# Designing a minibinder against a Providencia helix-turn-helix protein

The target is an HTH cro/C1-type domain-containing protein from Providencia, and the binder is an 88-residue helical minibinder.

Target sequence: MNDEKKLSNETLGKFIKAARLSLNITSTEMAKKASISESIYSKYEDGTLSIYIDHLVVFANILNIDLKTCFDVYISPEKYNS

Starting binder: MSLFFEFFGFGDPEGVREGAREYIRARKEIYALLKRQGITLEEAVIYLKSMFDDFIEHDIGKDVSEELKEAALDAMVEALAEIFEEAQ

The target's site combines a hydrophobic patch (Ile53, Leu56, Val57, Leu67, Phe71, Tyr74, Ile75) with a loop from Thr48 to Tyr52. The charged Lys5, Asp54, Lys68 and Asp72 also line it.

All structures and binding changes here are computed, not measured in a laboratory. Each mutant carries several edits to the working design, the best binder so far, and is compared with it.

## The hydrophobic patch and its rim

The first mutant combines R27Y, E43L and I46V. Binder Arg27 and Glu43 form salt bridges with target Asp54 and Lys68, respectively, while binder Ile46 rests on target Ile75. The modelled interaction is essentially unchanged, so the starting design stays. Both bridges disappear, but the new Leu43 lies against target Phe71 and Ile75, perhaps compensating with hydrophobic contact.

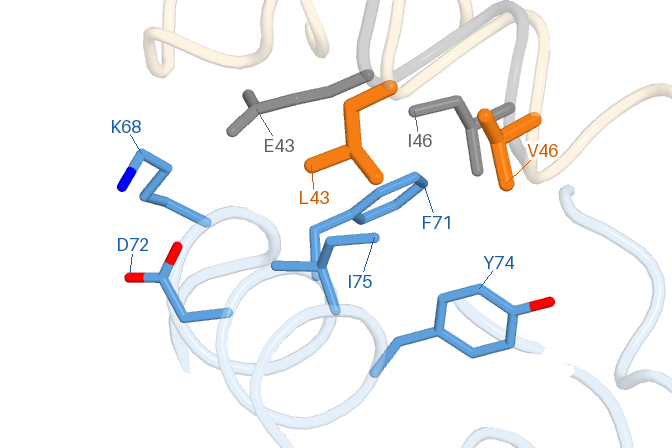
E43L and I46V near target Lys68, Phe71 and Ile75, with old side chains gray, new ones orange and target residues blue. Here and below, any dashes link polar atoms that lie close in one sampled model; the text counts only contacts that most of the models share.

Next come I30T, Q37L and E57Q. Binder Ile30 contacts target Asp54 and Val57, binder Gln37 hydrogen-bonds to the target's Leu67 backbone, and binder Glu57 is peripheral. The combination is computed to be unfavorable. Threonine only grazes the patch, and leucine cannot make the hydrogen bond, so helix 2 probably sits less snugly.

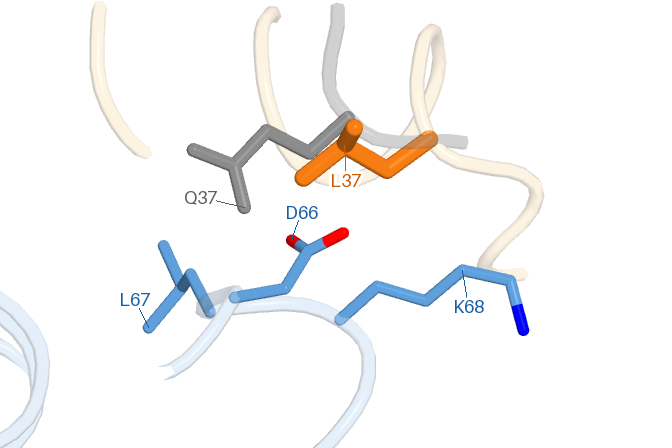
Q37L beside target Asp66, Leu67 and Lys68.

## Around target Tyr52 and Ile53

L3V and F4W alter the helix 1 residues lying on target Tyr52, while Y31K replaces a tyrosine brushing target Ile53. The modelled interaction gets much weaker. Valine and lysine find no lasting partner, and tryptophan scarcely reaches the Tyr52 ring. Lost hydrophobic cover may explain the drop.

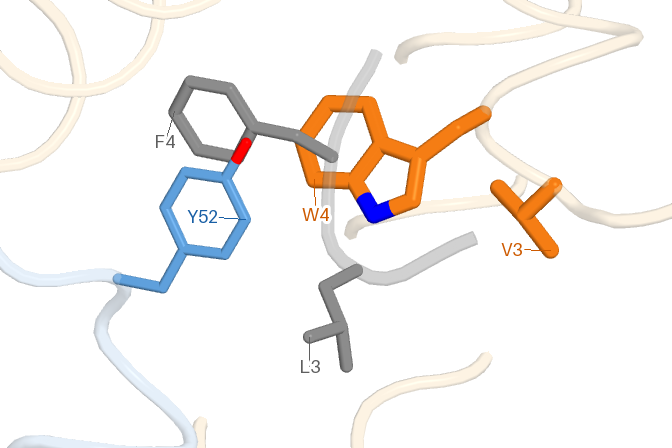
F4W and L3V near target Tyr52, with the binders superimposed.

Another mutant carries L3W, I30W, A44M and D53W. Binder Leu3 and Ile30 sit on target Tyr52 and Val57, respectively; binder Ala44 and Asp53 just skim target Phe71 and Lys5. These edits are computed to be strongly unfavorable. The new side chains at 3, 30 and 44 all touch the target, but binder Leu33 and Ile39 leave target Leu67. The added bulk may prop the surfaces apart.

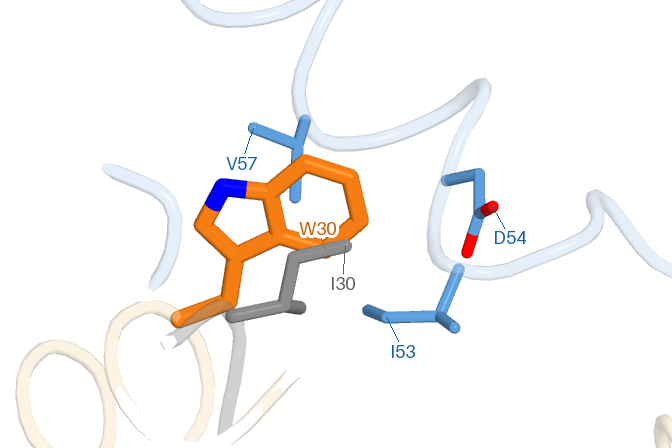
I30W beside target Ile53, Asp54 and Val57.

L3T, I30L, I39L and D54L follow. Besides the contacts at 3 and 30, these involve binder Ile39, which lies on target Leu67, Lys68 and Phe71, and binder Asp54, which bonds to target Lys5 and Ser50. The modelled interaction weakens. Threonine leaves target Tyr52, the new Leu39 misses target Leu67, and the polar bonds at 54 vanish. Any of these losses could contribute.

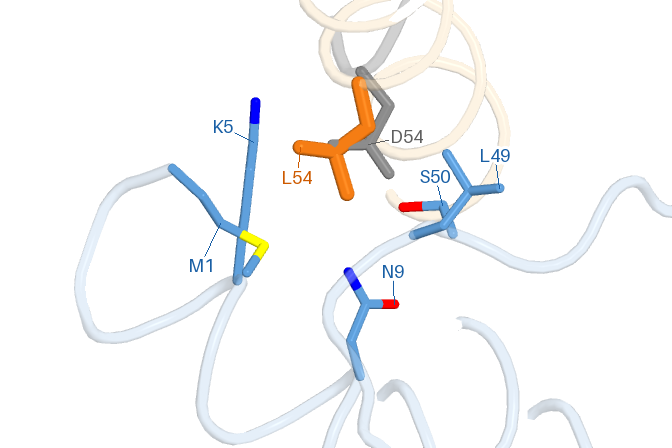
D54L near target Lys5, Leu49 and Ser50.

F4Y, I30E and L34D involve the contacts with target Tyr52 and Val57, plus binder Leu34, which nestles among target Ile53, Leu67 and Phe71. The computed effect is highly unfavorable. Of those partners, the new Asp34 keeps only Phe71, and the glutamate lies against the target's acidic Asp54. Burying charge on this largely nonpolar surface is probably costly.

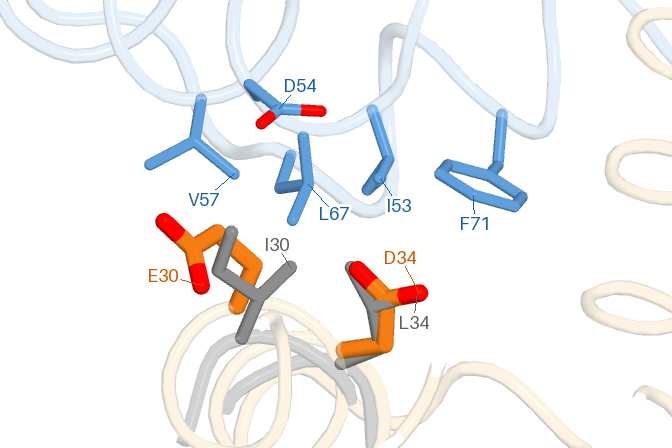
I30E and L34D facing target Ile53, Asp54, Val57, Leu67 and Phe71.

## Helix 3, target Tyr74 and target Lys5

R27F, L34P and Y47M change the partner of target Asp54, the leucine on the patch, and binder Tyr47. This tyrosine lies among target Ile51, Leu56, Phe71 and Tyr74 and hydrogen-bonds to the Ile51 backbone. The modelled interaction becomes far weaker. Methionine keeps much of the packing but loses the bond, phenylalanine finds no stable contact, and proline probably strains helix 2.

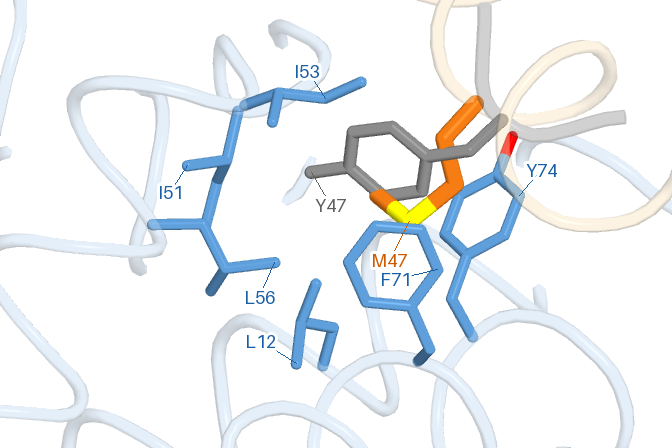
Y47M among target Ile51, Leu56, Phe71 and Tyr74.

The next mutant has E43Y, Y47I, S50Q and E57Y. It replaces the partner of target Lys68, the same tyrosine, the peripheral glutamate, and binder Ser50, which hydrogen-bonds to target Ser50 and Tyr74. The set is computed to be very unfavorable. The binder shifts, and although glutamine still bonds to target Tyr74, isoleucine hardly reaches it. A short, branched side chain seems unable to fill the tyrosine's place.

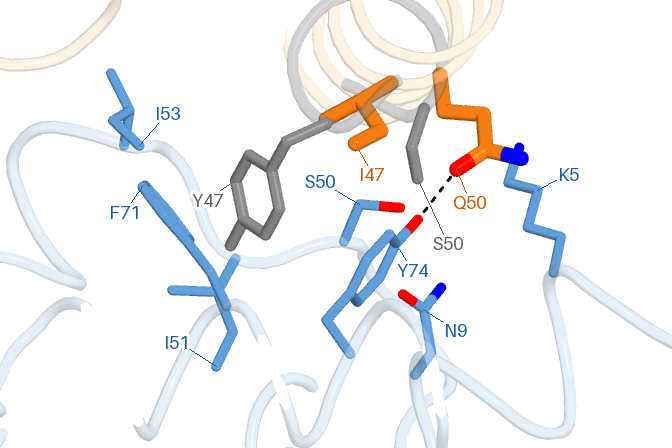
Y47I and S50Q near target Ser50, Ile51, Phe71 and Tyr74.

R27M, S50N and M51E alter the bridge to target Asp54, that serine, and binder Met51, which rests on target Tyr52 and Ile53. The modelled interaction gets stronger, and all three edits enter the working design. Asparagine keeps a hydrogen bond to target Tyr74 and adds a backbone hydrogen bond with target Lys5. Glutamate preserves the methionine's packing while bonding to the target's Ile53 backbone. These bonds plausibly outweigh the lost salt bridge, though no edit is tested alone.

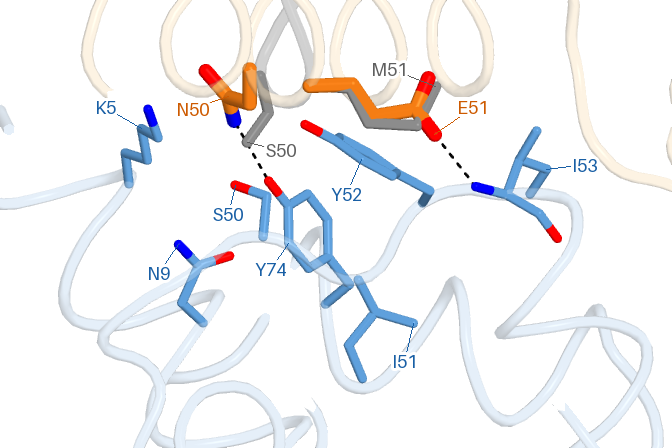
S50N and M51E near target Lys5, Tyr52, Ile53 and Tyr74.

M1D, Y31W, N50I and D53V come next. Binder Met1 now touches target Tyr52, binder Tyr31 touches target Ile53, and binder Asn50 and Asp53 lie near target Lys5. The computed change is sharply unfavorable. Isoleucine fits against target Lys5 and Tyr74 without the asparagine's bonds, and the new Asp1 leaves target Tyr52. Packing alone may be insufficient at position 50.

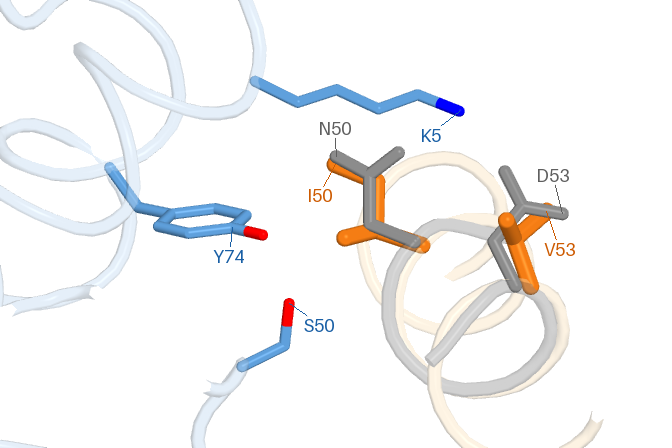
N50I and D53V beside target Lys5, Ser50 and Tyr74.

I39N, N50H and E51S replace the loop isoleucine on the patch and the residues bonded to target Tyr74 and Ile53. The modelled interaction weakens greatly. The binder docks differently, with neither 50 nor 51 in lasting contact. Losing anchors at both ends of the interface probably frees it to move.

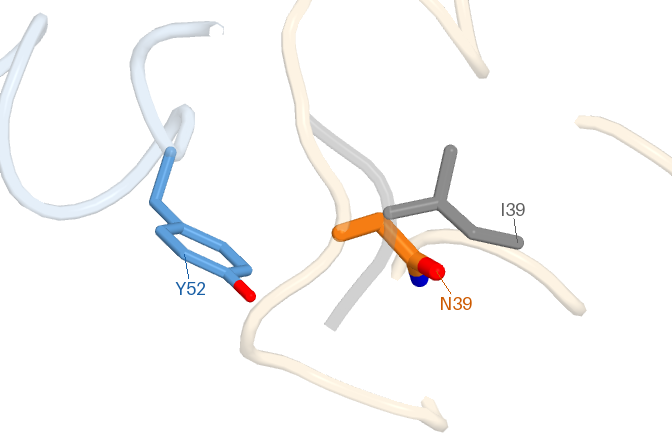
I39N with target Tyr52, the binders superimposed.

Another mutant combines M27H, I30T, N50Q and D59L. Binder Met27 and Ile30 contact target Asp54, binder Asn50 links target Lys5 and Tyr74, and binder Asp59 hydrogen-bonds to target Tyr52. This is computed to be unfavorable. Histidine and threonine both bond to target Asp54, but the bonds from 50 to target Lys5 and from 59 to target Tyr52 disappear. The new polar contacts apparently do not repay the losses.

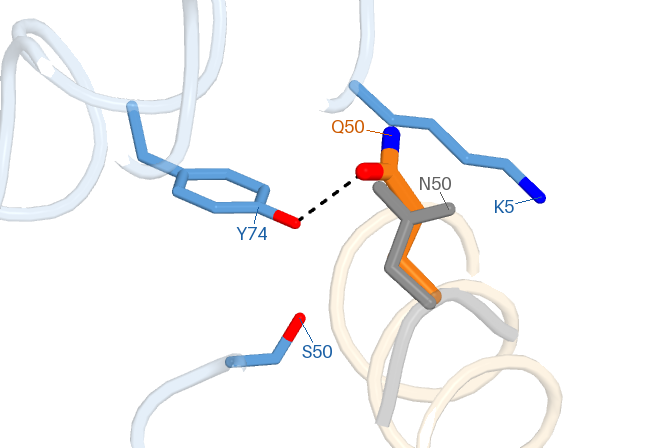
N50Q near target Lys5, Ser50 and Tyr74.

I39L, N50L, D54E and H58Y change the loop isoleucine, the asparagine, the aspartate bonded to target Lys5 and Ser50, and a histidine resting on target Leu49. The modelled interaction gets far weaker. No reliable docking arrangement emerges, so contacts cannot identify the cause.

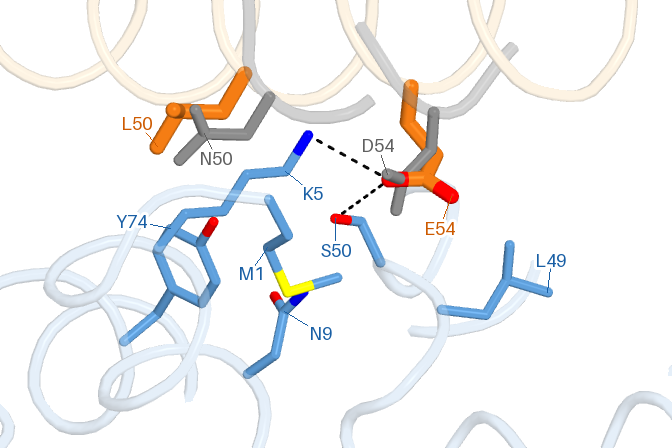
D54E and N50L near target Lys5, Leu49, Ser50 and Tyr74.

## The binder's N-terminus and helix 3

In M1L, F4S, Y31Q and Y47H, the outgoing Met1 and Tyr31 touch target Tyr52 and Ile53, respectively. Binder Phe4 now lacks a regular partner, while binder Tyr47 still spans the patch. The edits are computed to be deeply unfavorable. The binder's placement is again uncertain, though losing Tyr47 is a plausible cause.

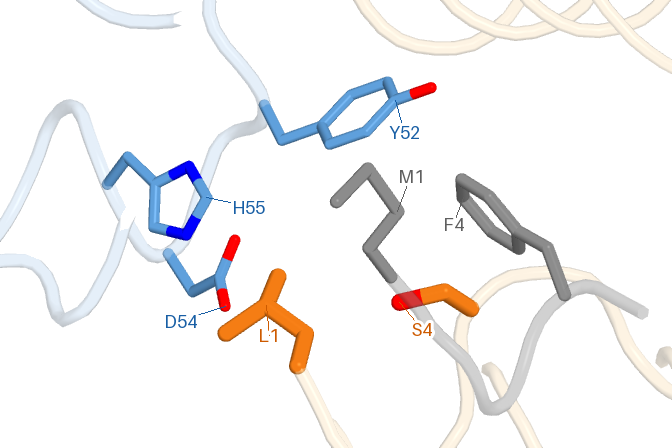
M1L and F4S, overlaid on the working design's pose, near target Tyr52, Asp54 and His55.

M27I, E51D, D54L and F55V follow. Binder Met27 touches target Asp54, binder Glu51 and Asp54 bond along the target's Ser50 to Ile53 stretch, and binder Phe55 skims target Tyr52. The modelled interaction is much weaker. The shorter aspartate bonds to target Ser50 instead of the Ile53 backbone, and leucine makes only glancing contact. The polar network probably falls out of register.

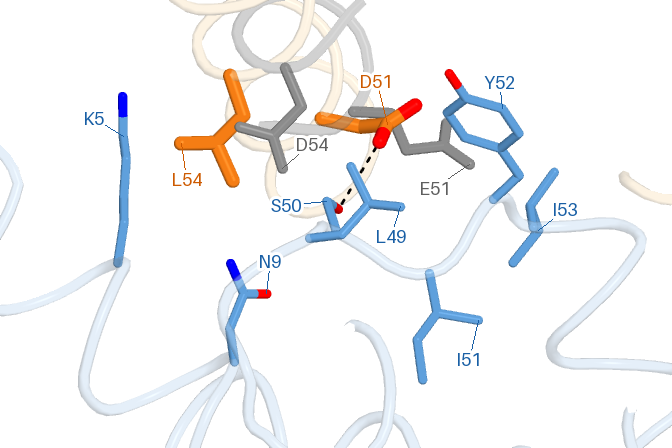
D54L and E51D near target Lys5, Ser50, Tyr52 and Ile53.

F4M, G9D, A44Q and D54S replace two residues without regular contacts, the alanine skimming target Phe71, and the aspartate bonded to target Lys5 and Ser50. The combination is computed to be favorable, and all four edits join the working design. None of the new side chains makes close contact, so the gain is hard to explain. Binder Ser2 and Leu3 now meet target Tyr52 and Asp54, respectively, suggesting a small resettling. The salt bridge from position 54 appears dispensable.

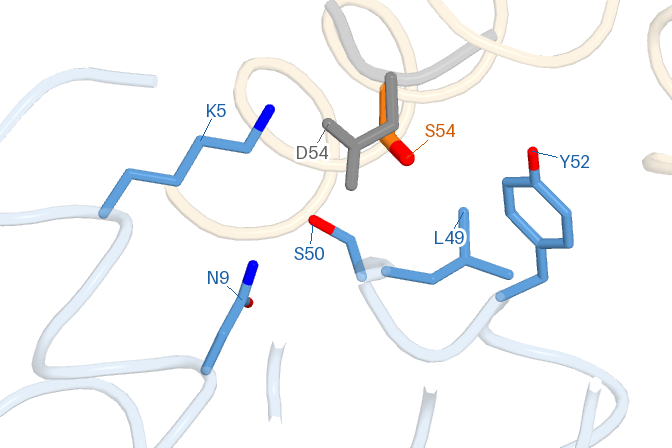
D54S near target Lys5, Leu49, Ser50 and Tyr52.

I39K, Y47D and N50S replace the isoleucine and tyrosine on the patch and the asparagine bonded to target Lys5 and Tyr74. The modelled interaction weakens drastically. The binder adopts another pose, with 47 and 50 out of contact, probably because charged residues cannot substitute for the hydrophobic anchors.

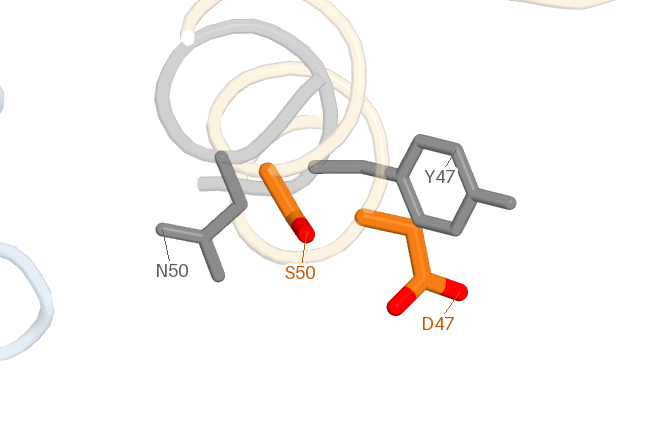
Y47D and N50S, with the binders superimposed and no target residue drawn.

## What this target wants

The best design carries F4M, G9D, R27M, A44Q, S50N, M51E and D54S. Its interface is confidently modelled, and its predicted interaction is far stronger than the starting binder's.

Final binder: MSLMFEFFDFGDPEGVREGAREYIRAMKEIYALLKRQGITLEEQVIYLKNEFDSFIEHDIGKDVSEELKEAALDAMVEALAEIFEEAQ

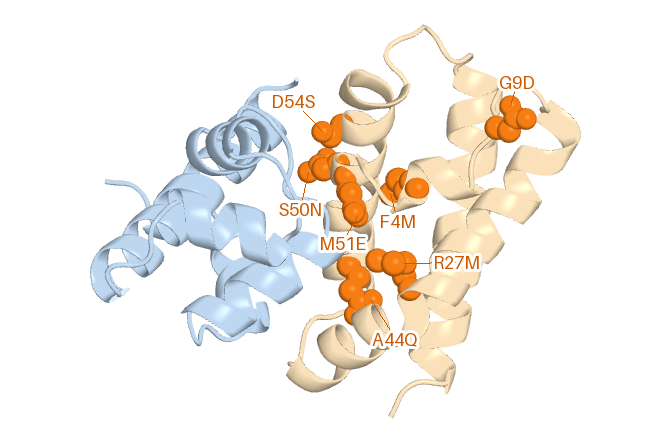
The final complex, with the target pale blue, the binder pale orange and changed side chains as orange spheres.

The predictions favor a hydrophobic core of binder Ile30, Leu34 and Ile39 over target Ile53, Val57, Leu67 and Phe71. They also favor tyrosine at 47, whose ring covers the patch while its hydroxyl can reach the target's Ile51 backbone. Every mutant altering these positions fares worse, although always alongside other edits.

Beside this core, the models prefer polar side chains of suitable reach: asparagine at 50 for target Lys5 and Tyr74, and glutamate at 51 for the target's Ile53 backbone. Serine suits 54, where mutants with leucine do poorly. The salt bridges from binder positions 27, 43 and 54 look negotiable. The predictions argue against charge or proline in the core, several bulky additions at once, and replacing the hydrogen-bonding residues at 47 and 50 with purely nonpolar ones.